Fitting a nanobody to bacterial methionine–tRNA ligase

The chemical problem at this site is a patch of nonpolar side chains bordered by acidic residues and exposed backbone. A binder has to cover the oily part while finding partners for the polar groups that it takes away from water. The target is a bacterial methionine–tRNA ligase, possibly a single domain of it, and the binder is a 115-residue nanobody. All structures and binding outcomes here come from a predictive model, not from measurement.

Target sequence: MNVEFEDLQKLEIRAGTIVLCENVKDSDKLLRLKVDFGGGETRTVFTGMAKWYKPKDLEGMQTIFLINIKPRKMMGEESRGMILAFDTPNDGKPVFLIPKDNAENGWRLI

Starting nanobody: QVQLQESGGGLVQAGGSLRLSCAASGSIISDYVITWYRQAPGKQREWVATMAPNGRTNYASSVEGRFTLSRDNAKNTVYLQMNSLKPEDTAVYYCNLYNKDGEYWGQGTQVTVSS

Predicted starting complex, target first:
């Protein structure tokens, strides 16, 4: 089924830099990210990528996030966004997207 | 207790250079994600550059090619080399260290670029 252009515009997808990534106590699946979208006030984002990635693999990376997804509680803390990546076959390692050229944190994907 | 001291700011003419320093005590700087932010009067604070513990760097589009982030682990100090400065770079610059043990900010150093 085709989508309308207005459907794409509902998604707020922005560049952000991961300024902290850490394993989550009592979870073997979650990474906790602190993501800067331009002002130094970080947003907490959880992702289920600990199987494939260590914190050092993600720290300092600028990538894209859906930031207007409904917040969810994860391990007693609110997740306020979703890191975006390509899915891979057979429960394989997700692949991140990075800007080809440098971007400002907070720039919106169009 | 981790403490950060920024230095190296000042007044410079457009096209000039400055090197900012952020000296840390009470911690090992290479264990942190290191970020520089800046805030111009009346504007929101903005991200400038980030260095991961493994040394990977990323820069804001507005400073790419002009600013270089580096660190000296023996001196426990991070540097921001700022070349080809523009009046738009005028701001207070803040050093930030962040890891599992906490987030720490310096007090800021003023950079003023005159036309």
């Amino acid at each position: 089924m085709n989508v309308e252009f207005e459907d794409l515009q509902k998604l707020e997808i922005r560049a952000g830099t991961i300024v902290l990534c850490e394993n989550v106590k009592d979870s073997d699946k979650l990474l906790r990210l602190k993501v800067d979208f331009g002002g130094g006030e970080t947003r907490t984002v959880f992702t289920g990528m600990a199987k494939w990635y260590k914190p050092k693999d993600l720290e300092g990376m600028q990538t894209i996030f859906l930031i207007n997804i409904k917040p969810r509680k994860m391990m007693g803390e609110e997740s306020r966004g979703m890191i975006l990546a390509f899915d891979t076959p057979n429960d394989g390692k997700p692949v991140f997207l990075i800007p080809k050229d440098n971007a400002e944190n907070g720039w919106r994907l169009i | 207790q981790v403490q950060l001291q920024e230095s190296g700011g000042g007044l410079v003419q457009a096209g000039g250079s400055l090197r900012l320093s952020c000296a840390a005590s009470g911690s090992i700087i290479s264990d942190y994600v290191i970020t520089w932010y800046r805030q111009a009067p009346g504007k929101q604070r903005e991200w400038v550059a980030t260095m991961a513990p493994n040394g990977r760097t990323n820069y804001a589009s507005s400073v790419e090619g002009r600013f270089t982030l580096s660190r000296d682990n023996a001196k426990n100090t991070v540097y921001l080399q700022m070349n080809s400065l523009k009046p738009e770079d005028t701001a207070v610059y803040y050093c930030n260290l962040y890891n599992k043990d906490g987030e720490y900010w310096g007090q800021g150093t003023q950079v003023t670029v005159s036309s």

Numbering runs sequentially along each chain rather than by an antibody scheme. At the start, the binder's Val33 (CDR1) and Tyr98 (CDR3) cover the target's Val19, on a strand. Framework Trp47 lies against target Thr17, CDR2 runs past target Glu59 and Gly60, and framework Ser61 and Ser62 meet the target loop around Glu104. Each mutant is made from the best design so far and compared with it.

Mutant 1. What happens with histidine in place of Pro53 in CDR2 and threonine in place of Glu103 in CDR3? Result: a large predicted loss. Pro53 only grazes the target's Glu59, and Glu103 only grazes its Gly40, yet the mutant cannot be placed on the target with confidence. Such faint contacts do not explain the loss, and the starting design stays.

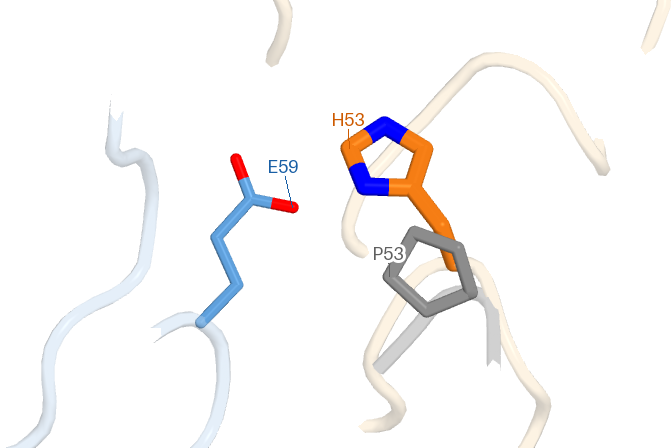
Histidine in place of Pro53 near target Glu59, with the old side chain in gray, the new one in orange and the target's residues in blue. Each close-up shows one of several predicted models, with close polar atoms joined by dashes; a bond that most other predictions lack is treated as absent in the text.

Mutant 2. What about arginine in place of Pro53, alone? Result: the mutant is predicted to bind more tightly. Where proline hardly reaches the target, arginine forms salt bridges with its Glu22 and Glu59 and a hydrogen bond to the backbone of its Cys21. The backbone of Arg53 also bonds to Glu59. A long, positive side chain appears well suited to these neighboring acids. Elsewhere, binder Val33 gains contact with target Leu20, while binder Tyr37 loses its packing around target Asp36. Arg53 is carried forward.

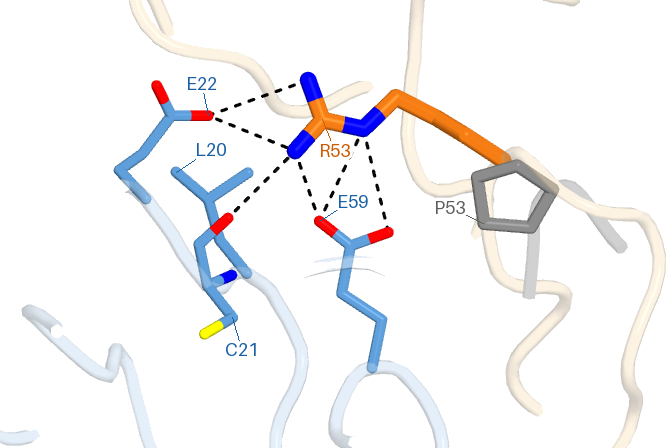
Arginine in place of Pro53, with target Leu20, Cys21, Glu22 and Glu59.

Mutant 3. How does isoleucine in place of Val33 in CDR1 fare? Result: predicted affinity decreases sharply. Valine nestles against the target's Val19, Leu20 and Glu59, whereas the isoleucine mutant has no reliable binding geometry. The two residues differ by just one carbon, which suggests a space already full. Val33 stays.

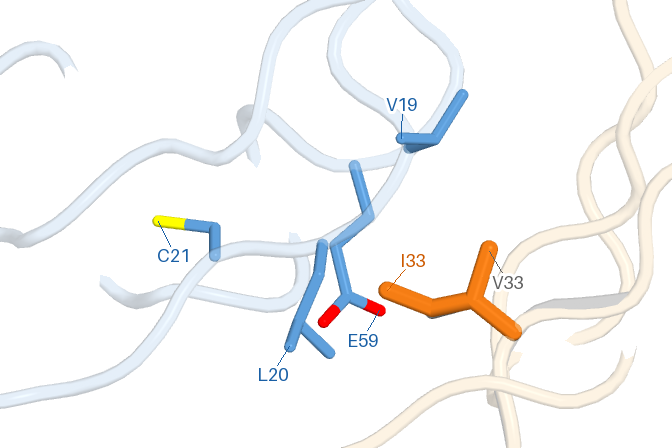
Isoleucine in place of Val33, overlaid on the earlier pose, with target Val19, Leu20, Cys21 and Glu59.

Mutant 4. What is the effect of histidine in place of Asn58 in CDR2? Result: the mutation is computed to be strongly unfavorable. Asparagine hydrogen-bonds to the target's Gly60 backbone and to its Asn102, and with histidine the model finds no dependable complex. Histidine can form hydrogen bonds too, but its larger ring probably cannot reproduce the geometry of the compact amide. Asn58 stays.

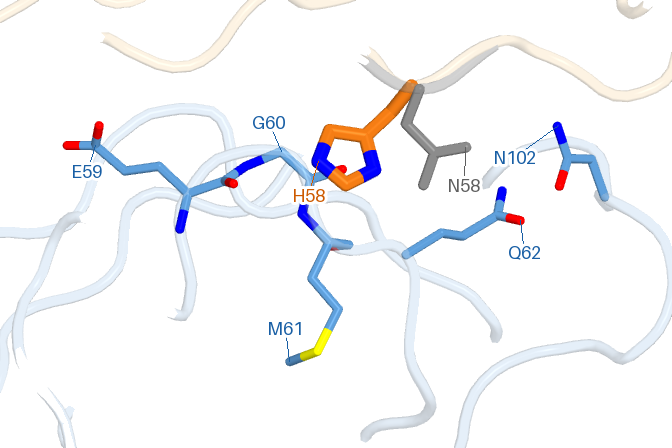
Histidine in place of Asn58, overlaid on the earlier pose, with target Glu59 to Gln62 and Asn102.

Mutant 5. What follows from lysine in place of Arg53, tyrosine in place of Asn54 and phenylalanine in place of Asn58, all in CDR2? Result: a large predicted loss, with no trustworthy pose. Lysine keeps the charge but lacks arginine's broad array of hydrogen-bond donors. Asn54 has been bonding to the backbone of target Lys56, and phenylalanine cannot supply the side-chain hydrogen bonds of Asn58. Any of these could matter, and none is kept.

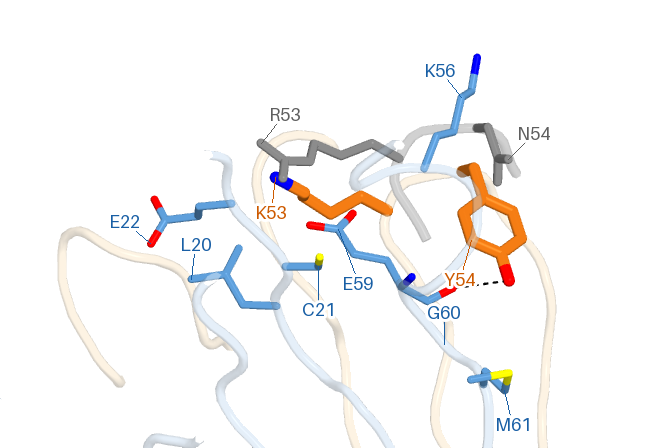
Lysine in place of Arg53 and tyrosine in place of Asn54, with target Leu20 to Glu22, Lys56 and Glu59 to Met61.

Mutant 6. How does the binder respond to histidine in place of Arg53 and tryptophan in place of Asn99 in CDR3? Result: it is predicted to bind far more weakly, and its placement becomes uncertain. Histidine, shorter and mostly uncharged, is unlikely to keep arginine's salt bridges. Tryptophan adds bulk where Asn99 just brushes the target's Leu20 and Glu22. The two effects cannot be separated, and both mutations are dropped.

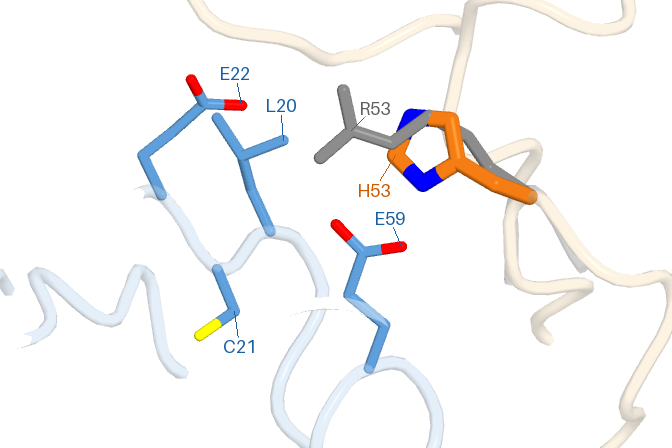
Histidine in place of Arg53, overlaid on the earlier pose, with target Leu20, Cys21, Glu22 and Glu59.

Mutant 7. What about serine in place of Arg53 with threonine in place of Tyr59, also in CDR2? Result: predicted affinity decreases steeply. Serine loses the salt bridges and hydrogen bonds of arginine and only skims the target's Glu59, and binder Asn58 lets go of target Gly60. Threonine keeps the backbone bond to target Asn102 and adds a side-chain bond. Removing arginine is therefore the likelier cause, and the pair is discarded.

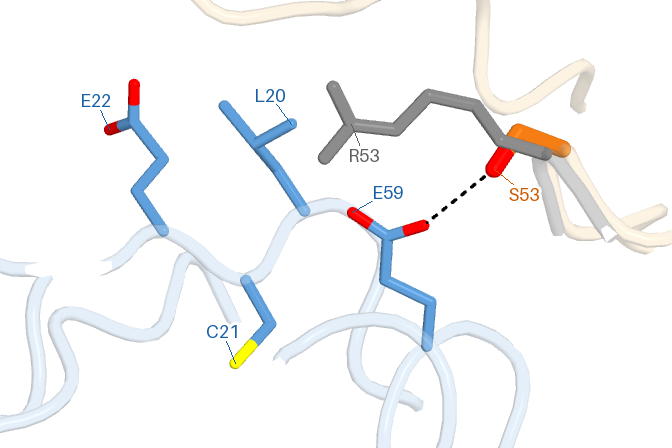
Serine in place of Arg53, with target Leu20, Cys21, Glu22 and Glu59.

Mutant 8. What comes of proline in place of Ala52 in CDR2 and tryptophan in place of Tyr59? Result: the pair is computed to be highly unfavorable, and no convincing complex emerges. Ala52 rests against the target's Glu59, and Tyr59 bonds through its backbone to the target's Asn102. Proline might distort the loop next to Arg53, or tryptophan might be too large. Neither is retained.

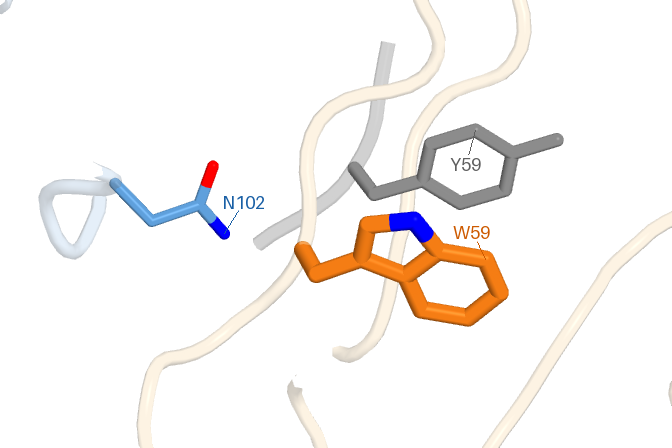
Tryptophan in place of Tyr59, with target Asn102.

Mutant 9. What happens with serine in place of Thr50 in CDR2, arginine in place of Tyr59 and arginine in place of Tyr98? Result: predicted affinity is about unchanged. Serine, like threonine, makes only faint contact, and Arg59 loses the backbone bond to target Asn102. Arg98 still lies against target Val19 and Leu20, presumably through its hydrocarbon stem, but leaves Lys34. Binder Tyr37 gains a hydrogen bond to target Asp36, so gains and losses may cancel. The best design so far stands.

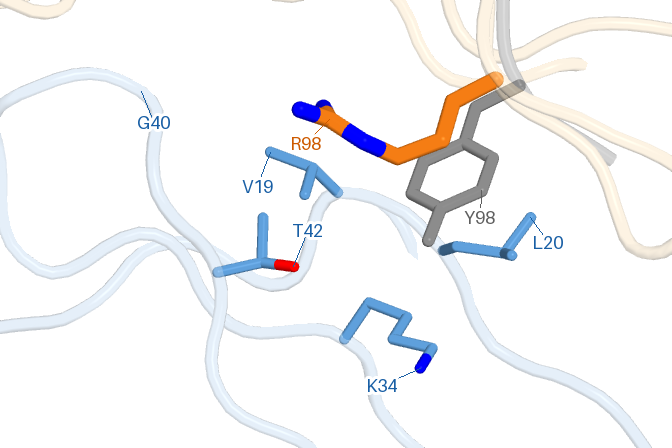
Arginine in place of Tyr98, with target Val19, Leu20, Lys34, Gly40 and Thr42.

Mutant 10. How do lysine in place of Asp31 in CDR1 and valine in place of Thr50 fare? Result: a predicted gain. Threonine hovers near the target's Thr17, Ile18, Val19 and Gly60, while valine settles against Gly60. Trading a hydroxyl for a methyl plausibly suits this largely nonpolar spot. Position 31 makes no steady contact before or after, though a more positive charge might help near an acidic surface. Both mutations are carried forward, with the credit unresolved.

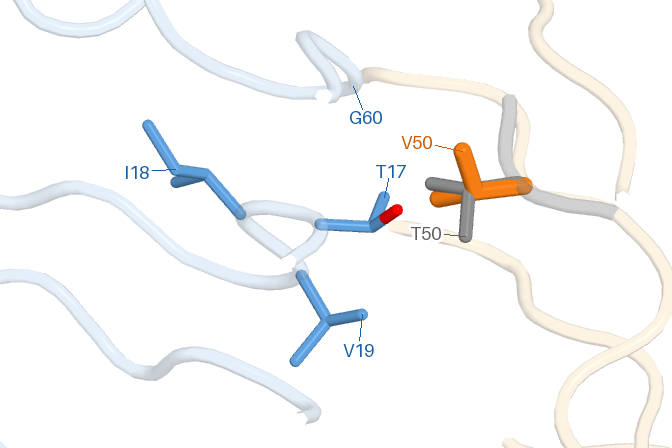
Valine in place of Thr50, with target Thr17, Ile18, Val19 and Gly60.

Mutant 11. What is the effect of valine in place of Arg53 and tyrosine in place of Asn58? Result: the mutant is predicted to bind much more weakly, with no credible pose. Valine offers nothing to pair with the target's Glu22 and Glu59, and tyrosine puts another ring where a small amide links its Gly60 and Asn102. Either could account for the loss, and neither is kept.

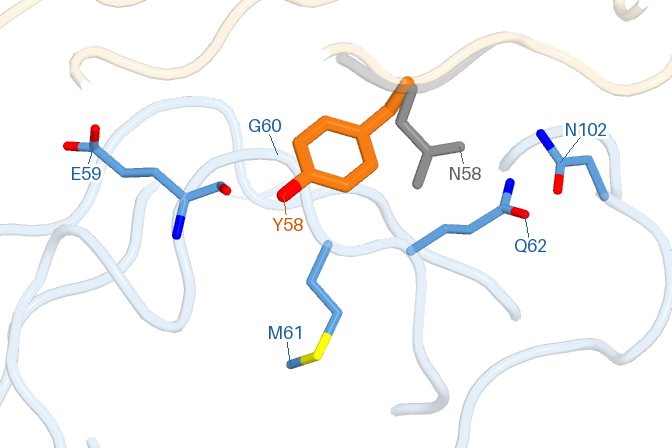
Tyrosine in place of Asn58, overlaid on the earlier pose, with target Glu59 to Gln62 and Asn102.

Mutant 12. What about glutamate in place of Tyr59 and aspartate in place of Asn99? Result: the pair is computed to be roughly neutral. The new glutamate keeps the bond to target Asn102, which uses the binder's backbone and so does not need the tyrosine ring. Aspartate stays at the fringe of target Leu20 and Glu22, as asparagine does. Neither mutation is adopted.

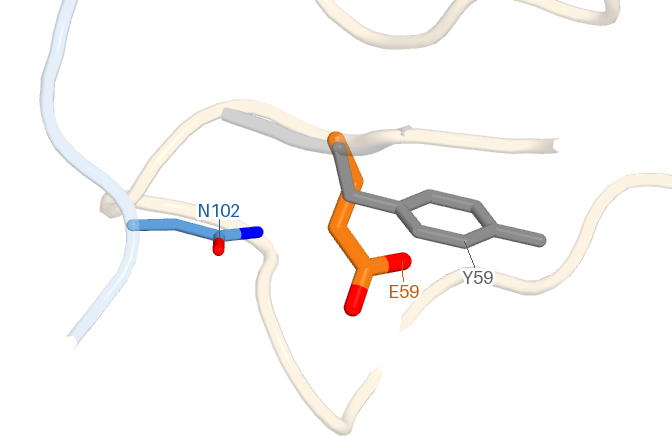
Glutamate in place of Tyr59, with target Asn102.

Mutant 13. What follows from glycine in place of Ala52, together with aspartate in place of Asn99? Result: there is little predicted change. Without alanine's methyl, contact with the target's Glu59 fades to a light touch, and Asp99 remains peripheral. The methyl seems to contribute little, and the best design so far is retained.

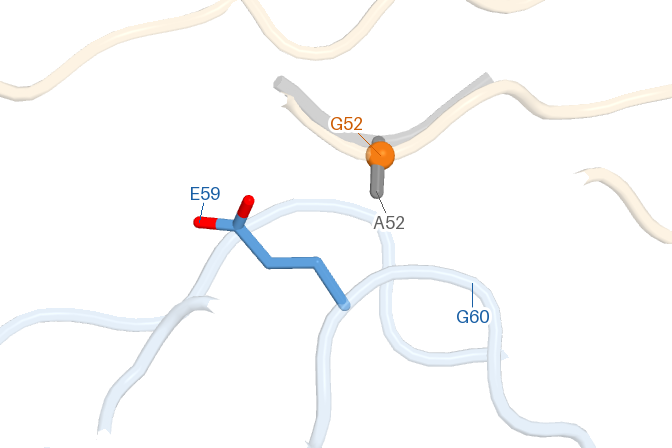
Glycine in place of Ala52, with target Glu59 and Gly60.

Mutant 14. How does the binder respond to histidine in place of Arg56 in CDR2 and asparagine in place of Tyr59? Result: a large predicted loss, with the pose left in doubt. Arg56 hydrogen-bonds to the backbone of the target's Asp57 and lies along its Met61, and histidine may be too short to do so. Since position 59 has accepted quite different residues, losing Arg56 is the stronger suspect, though it is not tested alone. Both mutations are dropped.

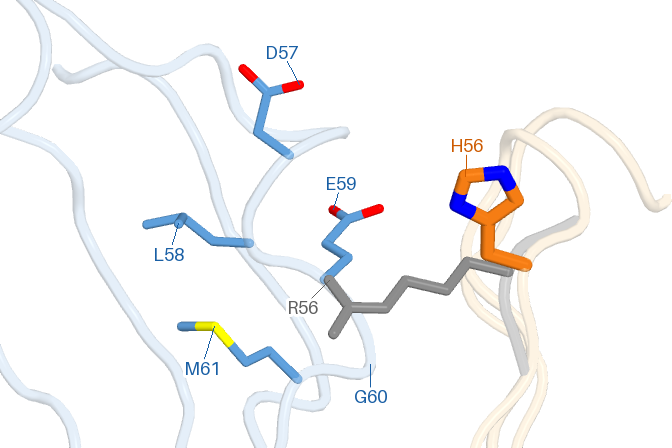
Histidine in place of Arg56, with target Asp57 to Met61.

Mutant 15. What comes of tyrosine in place of Val33, glycine in place of Ala52 and threonine in place of Arg56? Result: predicted affinity decreases greatly, and the binder cannot be positioned reliably. Gly52 is tolerated in mutant 13, which points to the other mutations. Tyrosine probably overfills the space by target Val19 and Leu20, and threonine lacks the length that lets arginine reach target Asp57. None is kept.

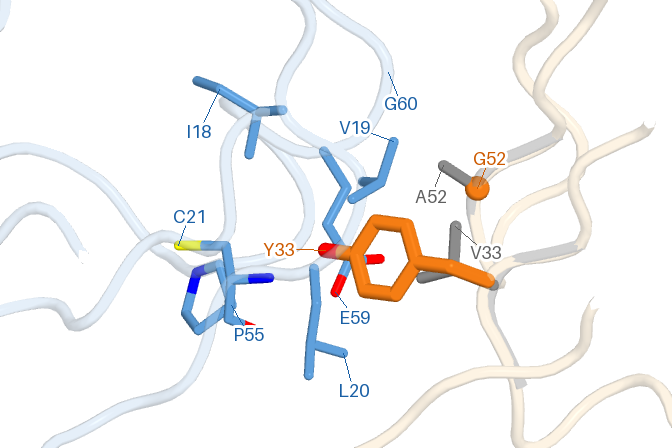
Tyrosine in place of Val33 and glycine in place of Ala52, overlaid on the earlier pose, with target Ile18 to Cys21, Pro55, Glu59 and Gly60.

Mutant 16. What happens with isoleucine in place of Val50, serine in place of Asn54 and aspartate in place of Asn99? Result: the combination is computed to be favorable. Isoleucine keeps valine's contact with the target's Gly60 and extends to its Thr17 and Val19, and binder Arg56 now also rests on Gly60. Ser54 stays marginal to target Lys56, and Asp99 to target Leu20. Better filling at position 50 is the likeliest explanation, although no mutant isolates it. All three are carried forward.

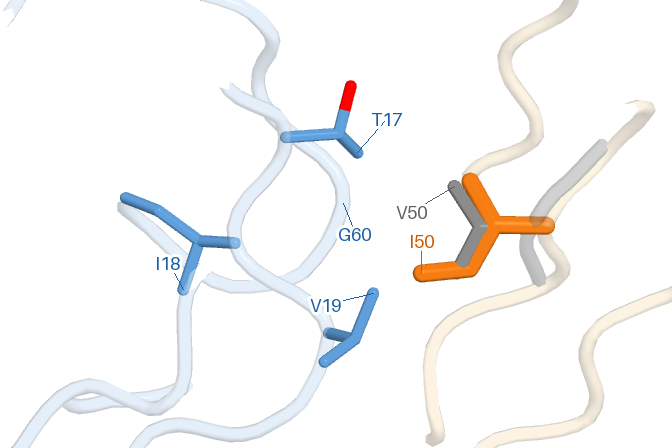
Isoleucine in place of Val50, with target Thr17, Ile18, Val19 and Gly60.

Mutant 16 is the best design overall, with Lys31, Ile50, Arg53, Ser54 and Asp99 distinguishing it from the start. It is predicted to bind far more tightly than the starting nanobody, and its interface is modelled with confidence.

Final sequence: QVQLQESGGGLVQAGGSLRLSCAASGSIISKYVITWYRQAPGKQREWVAIMARSGRTNYASSVEGRFTLSRDNAKNTVYLQMNSLKPEDTAVYYCNLYDKDGEYWGQGTQVTVSS

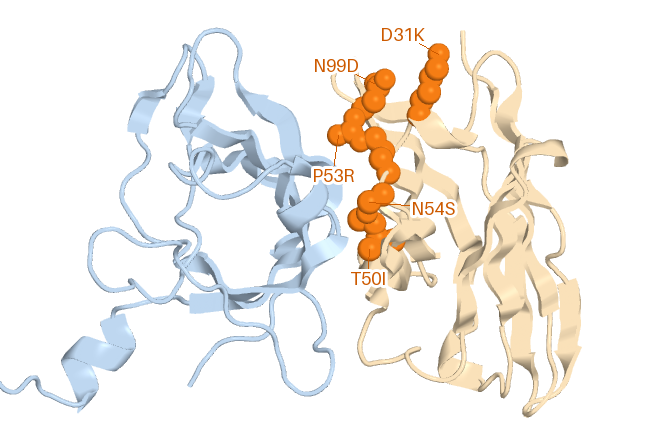
The final complex, with the target in pale blue, the binder in pale orange and the side chains that differ from the start as orange spheres.

The predictions favor a binder with a closely fitted nonpolar center and well-placed polar groups around it. The target's Thr17, Val19 and Leu20 are covered by binder Val33, Trp47, Ile50 and Tyr98, with valine preferred at 33 and apparently room for a larger aliphatic side chain at 50. Arginine at binder position 53, the only gain shown by a single mutation, pairs with the target's Glu22 and Glu59. A long donor at 56 and a compact amide at 58 meet the target's backbone from Asp57 to Gly60, while binder Ser61, Ser62 and Glu64 hold the loop from target Asn102 to Glu104. Binder positions 52, 59, 98 and 99 accept some variation. The predictions argue against enlarging Val33, putting a ring at 58, or replacing Arg53 or Arg56, although both arginines are only ever replaced alongside other mutations.